# Shaping a nanobody against a DUF3768 domain-containing protein

A phenylalanine, with its large, flat, water-avoiding ring, sits on a strand in a region crowded with glutamates and aspartates. It belongs to our target, a DUF3768 domain-containing protein from Pseudomonadota. What should a nanobody offer such a surface?

Target: MGFDDEVDAARRRLEAALAVKDEPFDDLAALQALLPRIQAKIQSRRLTFQLGGDDDETSIEIVHVERDEALGFIFADDGEYVFESNHEEFFDDFVDEDADSFTLRLYETLRSDLPKYEVETKG

Starting nanobody: QVQLVESGGGLVQAGGSLRLSCAASGFTFNVWRMEWYRQAPGKEREGVASIRKLGHGTRYADSVKGRFTISRDNAKNTVYLQMNSLKPEDTAVYYCNVSYMISLSSREDYWGQGTQVTVSA

Here is the predicted structure of the unmutated complex.
């Protein structure tokens, strides 16, 4: 293999490595994958989880069925999952980069704090 | 009631900088998003930048990326827009907007009165 052929091959390998190495985090795909995990972990008559949002961004809405109220939102932000509460006096905000640990923490937060929300707001 | 008080506008030469502030009061509302919009004479109002309550999810119009930075001070419920490398085409009235959910299918927006930014050549 000649010198120029070796240079061309090395360039192609570098171009391929660069194309694979820095693929952007896809916030929508991350939320689409997260939603069924949450739905499977948190099966409840009190709560529904649904994709929503506006033209600029997508979130998973956490809906209290009887109150017809969003308790909070989940979004993906460049490799992190974020829960933002609508009721900080009952549900803490949190962030996690791992989908499984995020889902577990959401489960524990809702399981622990939902009864207080339901009693004290009587909505 | 949510009230928005905007400040920091003015006249600046091209290449200069300004920092806008929008202080929201009535913070007992859960505010989902704080945003900046602008409207130049004879044009429709356009989104400039937005930020969620935890400081995540910043978004920028393509025309201002790399030059403008939105930030938020949650203790003061105040959003800032740092505007660097200003151009004459940035001349507009800049509006602060905050929004929160009333229900699953609706949200309510609150708007400031606007602050004039004028960038001279």
């Amino acid at each position: 293999m000649g010198f120029d052929d070796e240079v061309d091959a090395a360039r192609r390998r570098l171009e391929a490595a660069l194309a694979v190495k820095d693929e952007p985090f896809d916030d929508l795909a991350a939320l689409q994958a997260l939603l069924p995990r949450i739905q499977a972990k948190i099966q409840s008559r009190r709560l529904t989880f649904q994709l929503g949002g506006d033209d600029d961004e997508t979130s998973i809405e956490i809906v209290h069925v009887e109150r017809d109220e969003a308790l909070g939102f989940i979004f993906a932000d460049d490799g992190e999952y974020v829960f933002e509460s609508n009721h900080e006096e009952f549900f803490d905000d949190f962030v996690d980069e791992d989908a499984d640990s995020f889902t577990l923490r959401l489960y524990e937060t809702l399981r622990s704090d939902l009864p207080k929300y339901e009693v004290e707001t009587k909505g | 009631q949510v009230q928005l008080v905007e400040s920091g506008g003015g006249l600046v030469q091209a290449g200069g900088s300004l920092r806008l502030s929008c202080a929201a009061s009535g913070f007992t509302f859960n505010v989902w998003r704080m945003e900046w919009y602008r409207q130049a004479p004879g044009k429709e109002r356009e989104g400039v930048a937005s930020i969620r309550k935890l400081g995540h999810g910043t978004r920028y119009a393509d025309s201002v990326k790399g030059r403008f930075t939105i930030s938020r001070d949650n203790a003061k419920n105040t959003v800032y827009l740092q505007m660097n490398s200003l151009k004459p085409e940035d001349t507009a009235v800049y509006y602060c907007n905050v929004s929160y959910m009333i229900s699953l299918s609706s949200r309510e927006d609150y708007w400031g009165q606007g602050t004039q930014v004028t960038v001279s050549a």

That phenylalanine is the target's Phe73. Numbering runs sequentially along each chain, without an antibody scheme, and all mutations are in the binder. Every structure and binding effect here is computed, not measured.

## 1. N30S+L104F

True or false: relative to the starting nanobody, N30S+L104F would favor binding.

Result: False; predicted binding is essentially unaffected.

The binder trades an amide for a hydroxyl in CDR1 and gains an aromatic ring in CDR3. Neither version has a reliable placement on the target, so there are no contacts to compare. We keep the start.

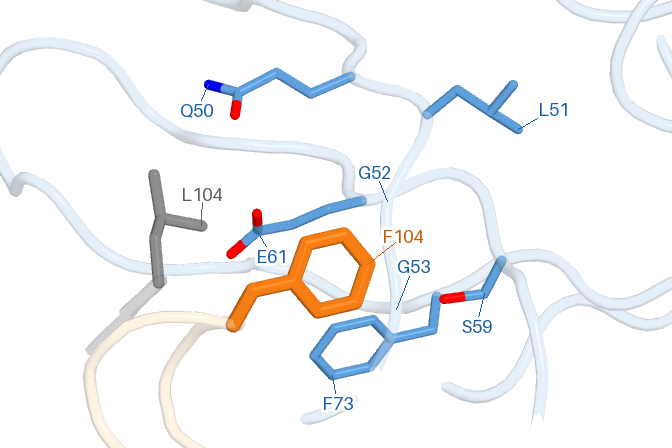
L104F near target Ser59, Glu61 and Phe73, with the old binder overlaid on the new pose (old side chain gray, new orange, target blue). Here and below, any dashes link polar atoms that lie close in one sampled model; the discussion ignores those that don't recur across predictions.

## 2. N30S+R52K

Does N30S+R52K favor binding or disfavor it?

Result: Disfavors it, according to the prediction.

In CDR2, lysine keeps the positive charge of binder Arg52 but lacks its broad hydrogen-bonding head. With both designs' positions uncertain, contacts cannot explain the decline, and we drop the pair.

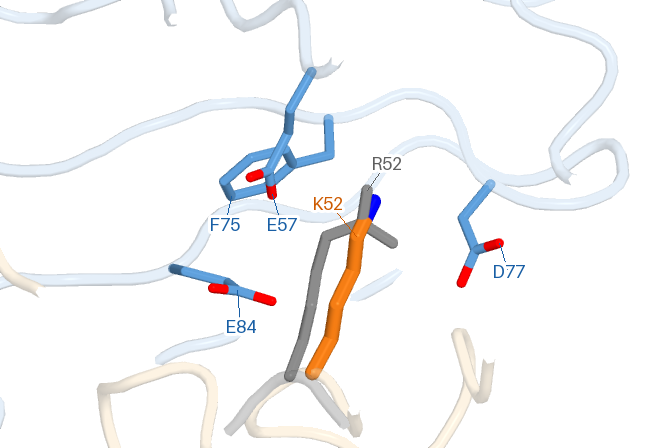
R52K near target Glu57, Phe75 and Glu84, with the old binder overlaid on the new pose.

## 3. M101S

Does the nanobody bind the target better with M101S?

Result: No, it is predicted to bind about the same.

A long, greasy CDR3 side chain becomes short and polar. Neither version docks convincingly, so we learn little about the position. Binder Met101 stays.

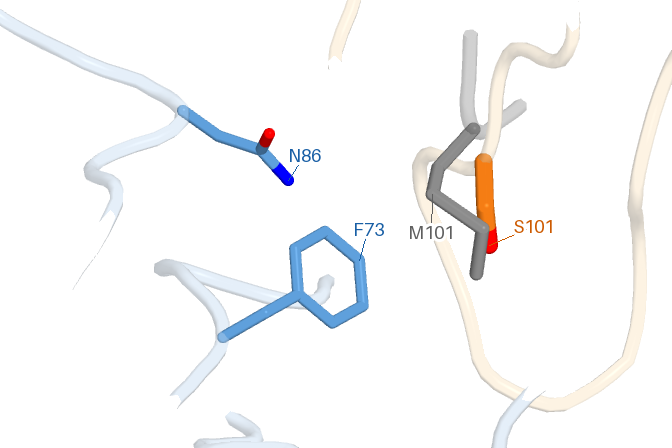
M101S beside target Phe73 and Asn86.

## 4. R52M+L54Y

Does the R52M+L54Y variant hold the target more tightly?

Result: Seemingly not; its modeled grip loosens.

CDR2 loses a positive charge and gains a bulky ring. Losing that charge could hurt against an acidic target, but we have no trustworthy contacts and cannot separate the mutations. Neither is kept.

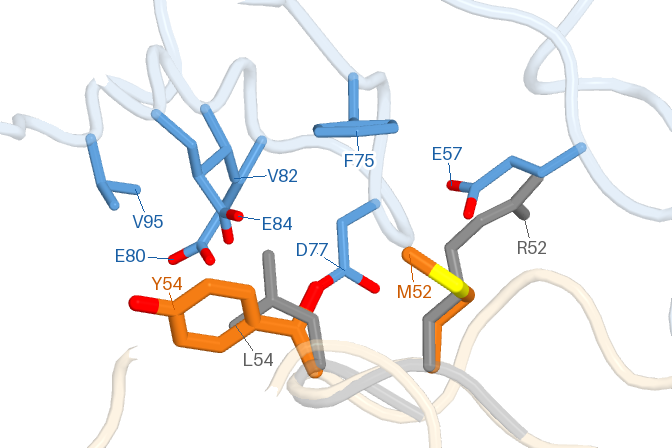
R52M+L54Y near target Glu57, Phe75, Val82 and Glu84, with the old binder overlaid on the new pose.

## 5. N30S+L54M

Does N30S+L54M improve binding?

Result: No, it is roughly neutral in the prediction.

Methionine keeps binder position 54 hydrophobic while making it more flexible. Alongside the CDR1 serine, it leaves the binding mode unresolved. The start remains the best design so far.

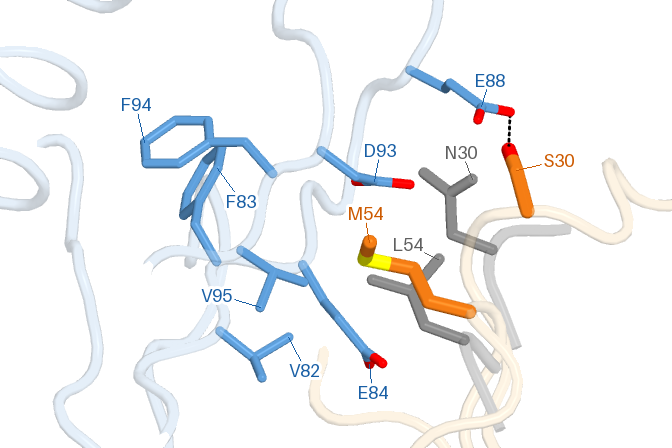
N30S+L54M near target Val82, Glu88 and Asp93.

## 6. L104H

How does L104H alter the way the binder recognizes the target?

Result: Predicted recognition improves greatly.

Where leucine gave no dependable pose, binder His104 in CDR3 lies against target Leu51, Gly52, Gly53, Glu61 and Phe73. It hydrogen-bonds to the side chain and backbone of target Ser59, and reaches Glu61 with both its ring and its own backbone.

Why might histidine succeed? Its ring can pack and form hydrogen bonds, whereas leucine, or the phenylalanine of design 1, offers only nonpolar surface. This becomes the best design so far.

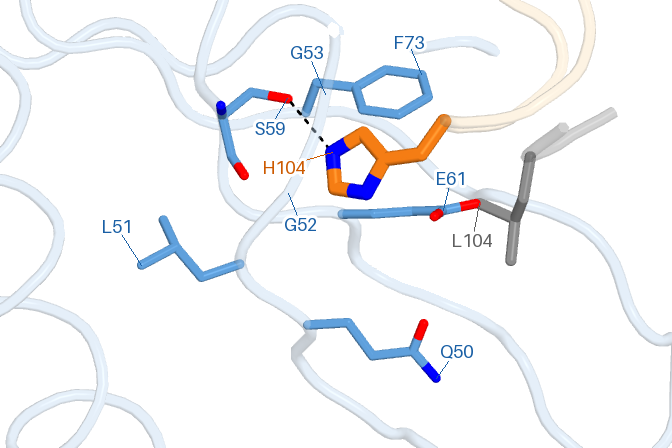
L104H near target Ser59, Glu61 and Phe73, with the old binder overlaid on the new pose.

## 7. N30Y+H104S

True or false: relative to the best design so far, N30Y+H104S would favor binding.

Result: False; it is predicted to disfavor binding strongly.

Binder Asn30 only grazed target Glu88, while binder His104 was well embedded. With tyrosine and serine, the pose becomes unreliable again. Serine may be too small to replace the ring, although the tyrosine could also contribute. We discard both.

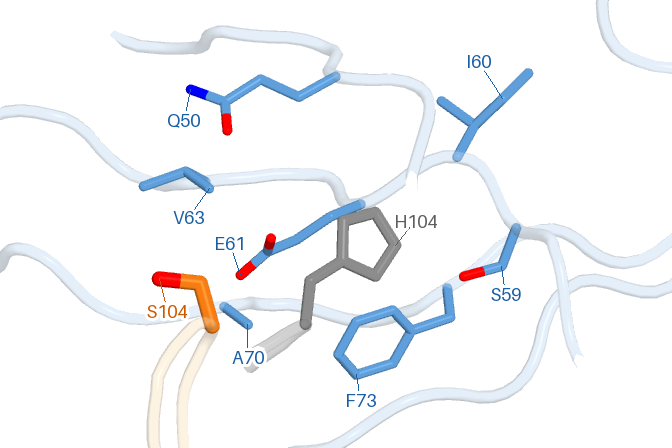
H104S near target Ser59, Glu61 and Phe73, with the variant overlaid on the earlier design's pose.

## 8. Y100R

Does Y100R favor binding or disfavor it?

Result: Neither, the prediction suggests.

Binder Tyr100 in CDR3 rests against target Asn86, which arginine merely brushes. Binder Arg107 also loses its salt bridge to target Asp54. Positive charge apparently brings no automatic reward, even on this acidic surface. Tyrosine stays.

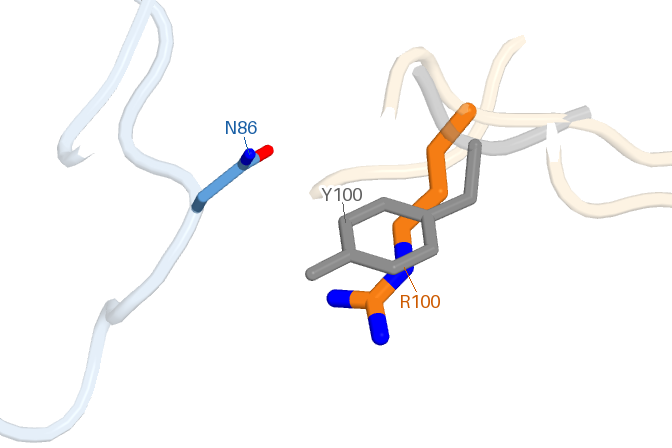
Y100R beside target Asn86.

## 9. L54W+S103Y

Does the nanobody bind better with L54W+S103Y?

Result: No, predicted binding is far worse.

Binder Leu54 leaned on target Asp93, and binder Ser103 in CDR3 lightly touched target Glu61 and Phe73. With large aromatics at both positions, no credible pose remains. Crowding is plausible, but we cannot say which ring is responsible. Neither is retained.

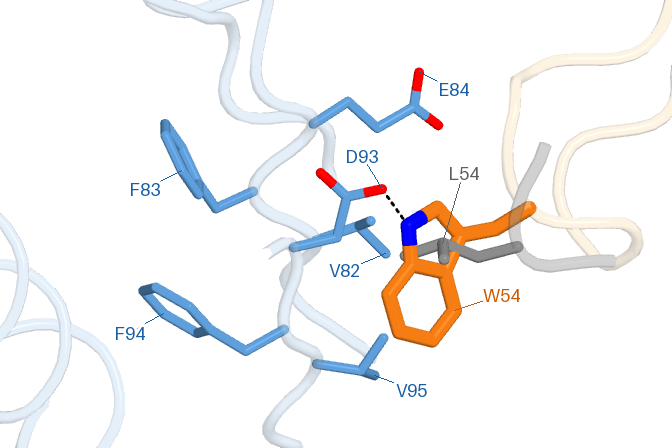
L54W near target Val82, Asp93 and Val95.

## 10. N30G+V31S

Does the N30G+V31S variant hold the target more tightly?

Result: Seemingly yes; its computed grip tightens.

Binder Val31 in CDR1 had no consistent contact. Serine there meets target Phe73, hydrogen-bonds to target Glu84, and uses its backbone to bond with target Asn86. Binder Gly30 skims target Ser85, Asn86 and Glu88, while binder Phe29 settles against Glu88.

Smaller residues may let the loop approach more closely, though the credit belongs to the pair. We carry both forward.

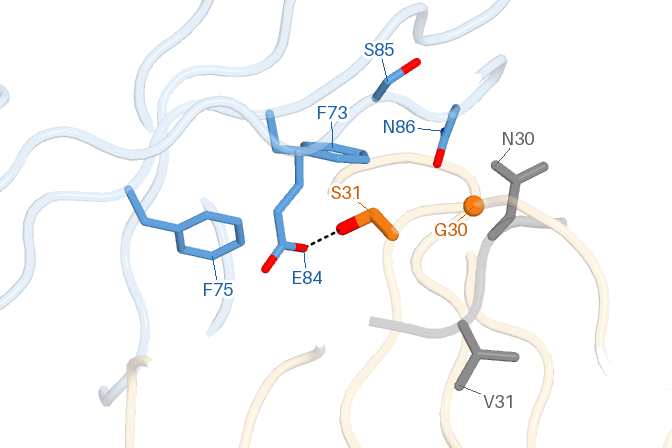
N30G+V31S near target Phe73, Glu84 and Asn86, with the old binder overlaid on the new pose.

## 11. L54G

Does L54G improve binding?

Result: No, it makes predicted binding much worse.

Binder Leu54 now nestles against target Val82 and Asp93; glycine manages only slight contact with target Glu84. The losses spread: binder His56 gives up its packing with target Phe75 and its hydrogen bond to Glu84, and binder Met101 loses its backbone bond to target Asn86.

Leucine probably both fills space and steadies CDR2, so we keep it.

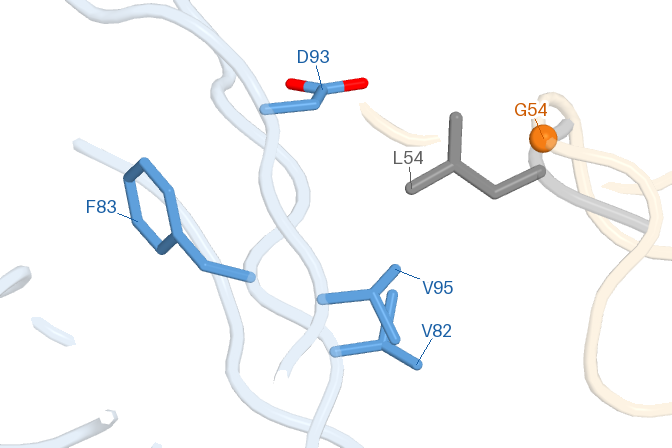
L54G near target Val82, Asp93 and Val95.

## 12. F29Y+G30S

How does F29Y+G30S alter recognition of the target?

Result: Predicted recognition worsens.

Binder Phe29 lay against target Glu88, but tyrosine only grazes target Asn86. Binder Ser30 goes beyond glycine's light touch, meeting Glu88 and hydrogen-bonding to the target backbone from Ser85 to Glu88.

Why is that not enough? Perhaps the new bonds fail to repay the lost ring contact or glycine's flexibility; the contacts do not settle it. We keep Phe29 and Gly30.

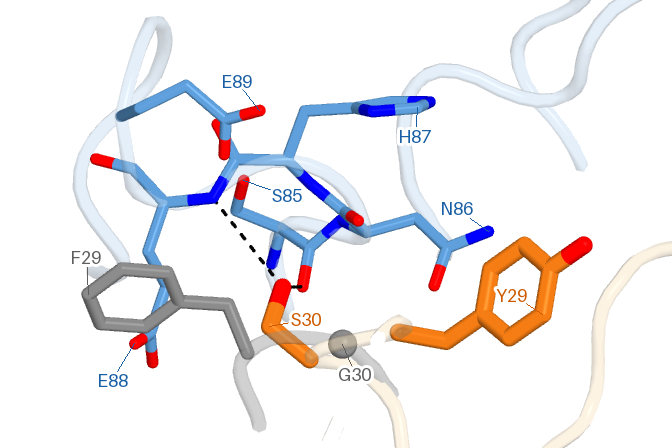
F29Y+G30S beside the target stretch from Ser85 to Glu89.

## 13. S103R+S105N

True or false: relative to the best design so far, S103R+S105N would favor binding.

Result: True, as a prediction.

Binder Ser103 only brushed target Glu61, Ala70 and Phe73. Arginine stretches along target Glu61, Val63 and Ala70, forms salt bridges with Glu61 and Asp68, and hydrogen-bonds to the Asp68 backbone. Binder His104 loses its side-chain bond to Glu61.

Binder position 105, also in CDR3, has no lasting contact before or after. Arginine is thus the likelier contributor, its charge matching the nearby acids, but it is not tested alone. Both mutations go forward.

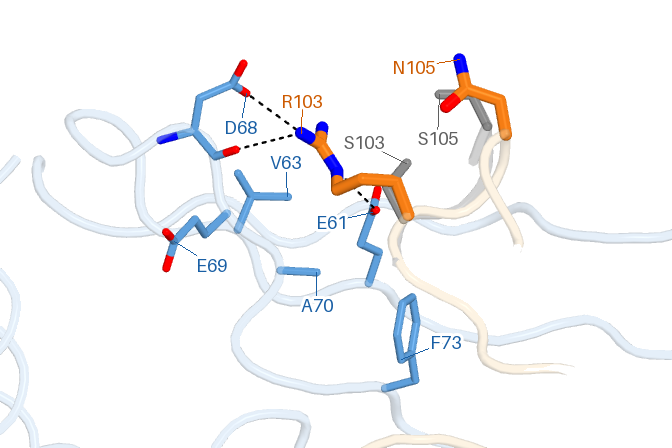
S103R+S105N near target Glu61, Val63, Asp68 and Ala70.

## 14. S31F

Does S31F favor binding or disfavor it?

Result: Disfavors it, in the model.

Phenylalanine keeps none of binder Ser31's contacts with target Phe73, Glu84 and Asn86. The interface rearranges: binder Trp32, Arg52 and Tyr100 gain contacts with target Phe75, Asp77 and Asn86, respectively, while binder Phe29, Gly57 and Met101 lose theirs with target Glu88, Asp77 and Phe75.

Since valine also failed to engage, this spot seems to suit a small hydrogen-bonding side chain. Serine stays.

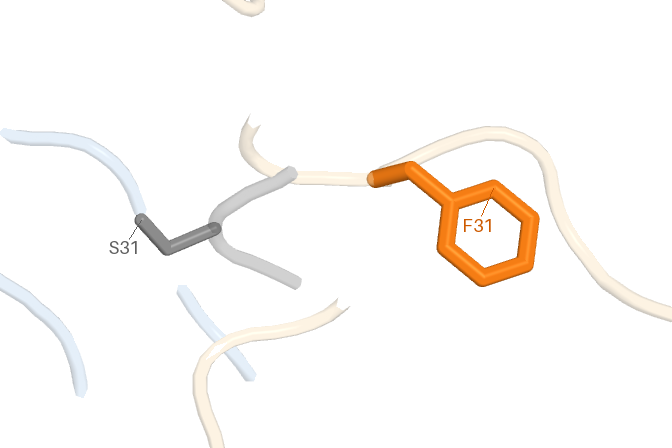
S31F, with the old binder overlaid on the new pose and no target residue close enough to draw.

## 15. R52Y+I102Q

Does the nanobody bind better with R52Y+I102Q?

Result: No, it is expected to bind far worse.

Binder Arg52 formed salt bridges with target Glu57 and Glu84 while lying against target Phe75. Tyrosine keeps the Phe75 contact and hydrogen-bonds to Glu57, but supplies no charge. In CDR3, binder position 102 touches the target only lightly with either residue.

Despite some new packing elsewhere, binder Arg59 loses its salt bridge to target Asp56, and binder Met101 and Arg103 lose hydrogen bonds. The missing arginine is the likelier cause. Designs 2 and 4 also decline when it is replaced, even by lysine, though none of these isolates it. We reject the pair.

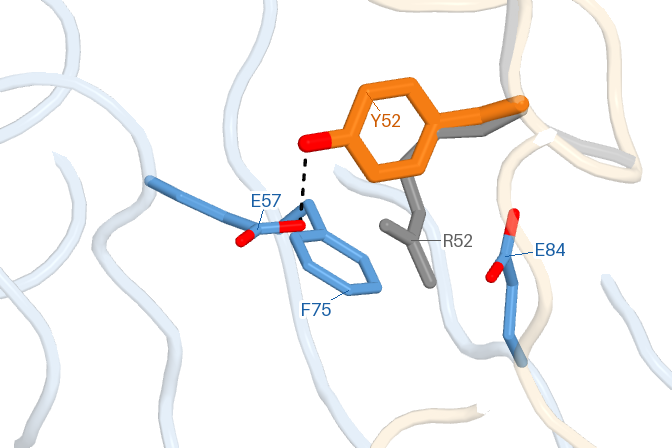
R52Y near target Glu57, Phe75 and Glu84.

## What does this target want?

The best overall is design 13, carrying N30G+V31S+S103R+L104H+S105N. It has a confidently modeled interface and is predicted to bind far better than the start.

Final nanobody: QVQLVESGGGLVQAGGSLRLSCAASGFTFGSWRMEWYRQAPGKEREGVASIRKLGHGTRYADSVKGRFTISRDNAKNTVYLQMNSLKPEDTAVYYCNVSYMIRHNSREDYWGQGTQVTVSA

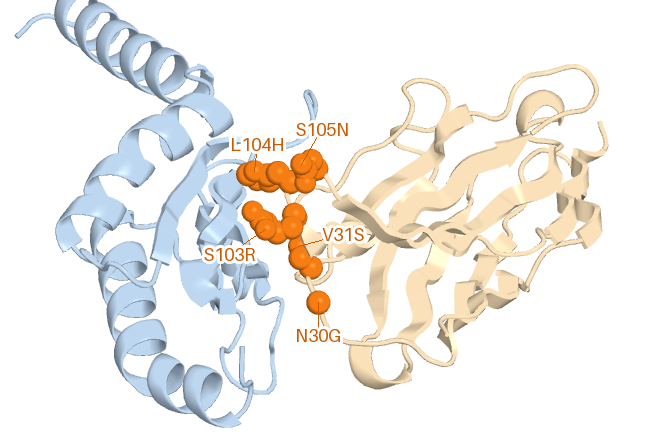
The final complex, with the target pale blue, the binder pale orange and side chains that differ from the start as orange spheres.

In the binder's CDR3, the predictions favor His104, a polar ring that packs near target Phe73 and hydrogen-bonds to target Ser59. Beside it, Arg103 reaches target Glu61 and Asp68, while Met101 covers target Phe73 and Phe75.

In CDR2, they favor Arg52 bridging target Glu57 and Glu84, and a medium-sized hydrophobic residue, Leu54, against target Val82. In CDR1, they favor Phe29 against target Glu88, followed by compact Gly30 and hydrogen-bonding Ser31. Binder Arg33, Lys53, His56, Arg59 and Arg107 also engage target acids, though no design tests them.

The predictions argue against glycine at binder position 54 and phenylalanine at 31 and, less directly, against replacing Arg52 or His104 or putting large aromatics at both 54 and 103. They favor positive charge where it reaches a target carboxylate, supported by side chains that fit the space available.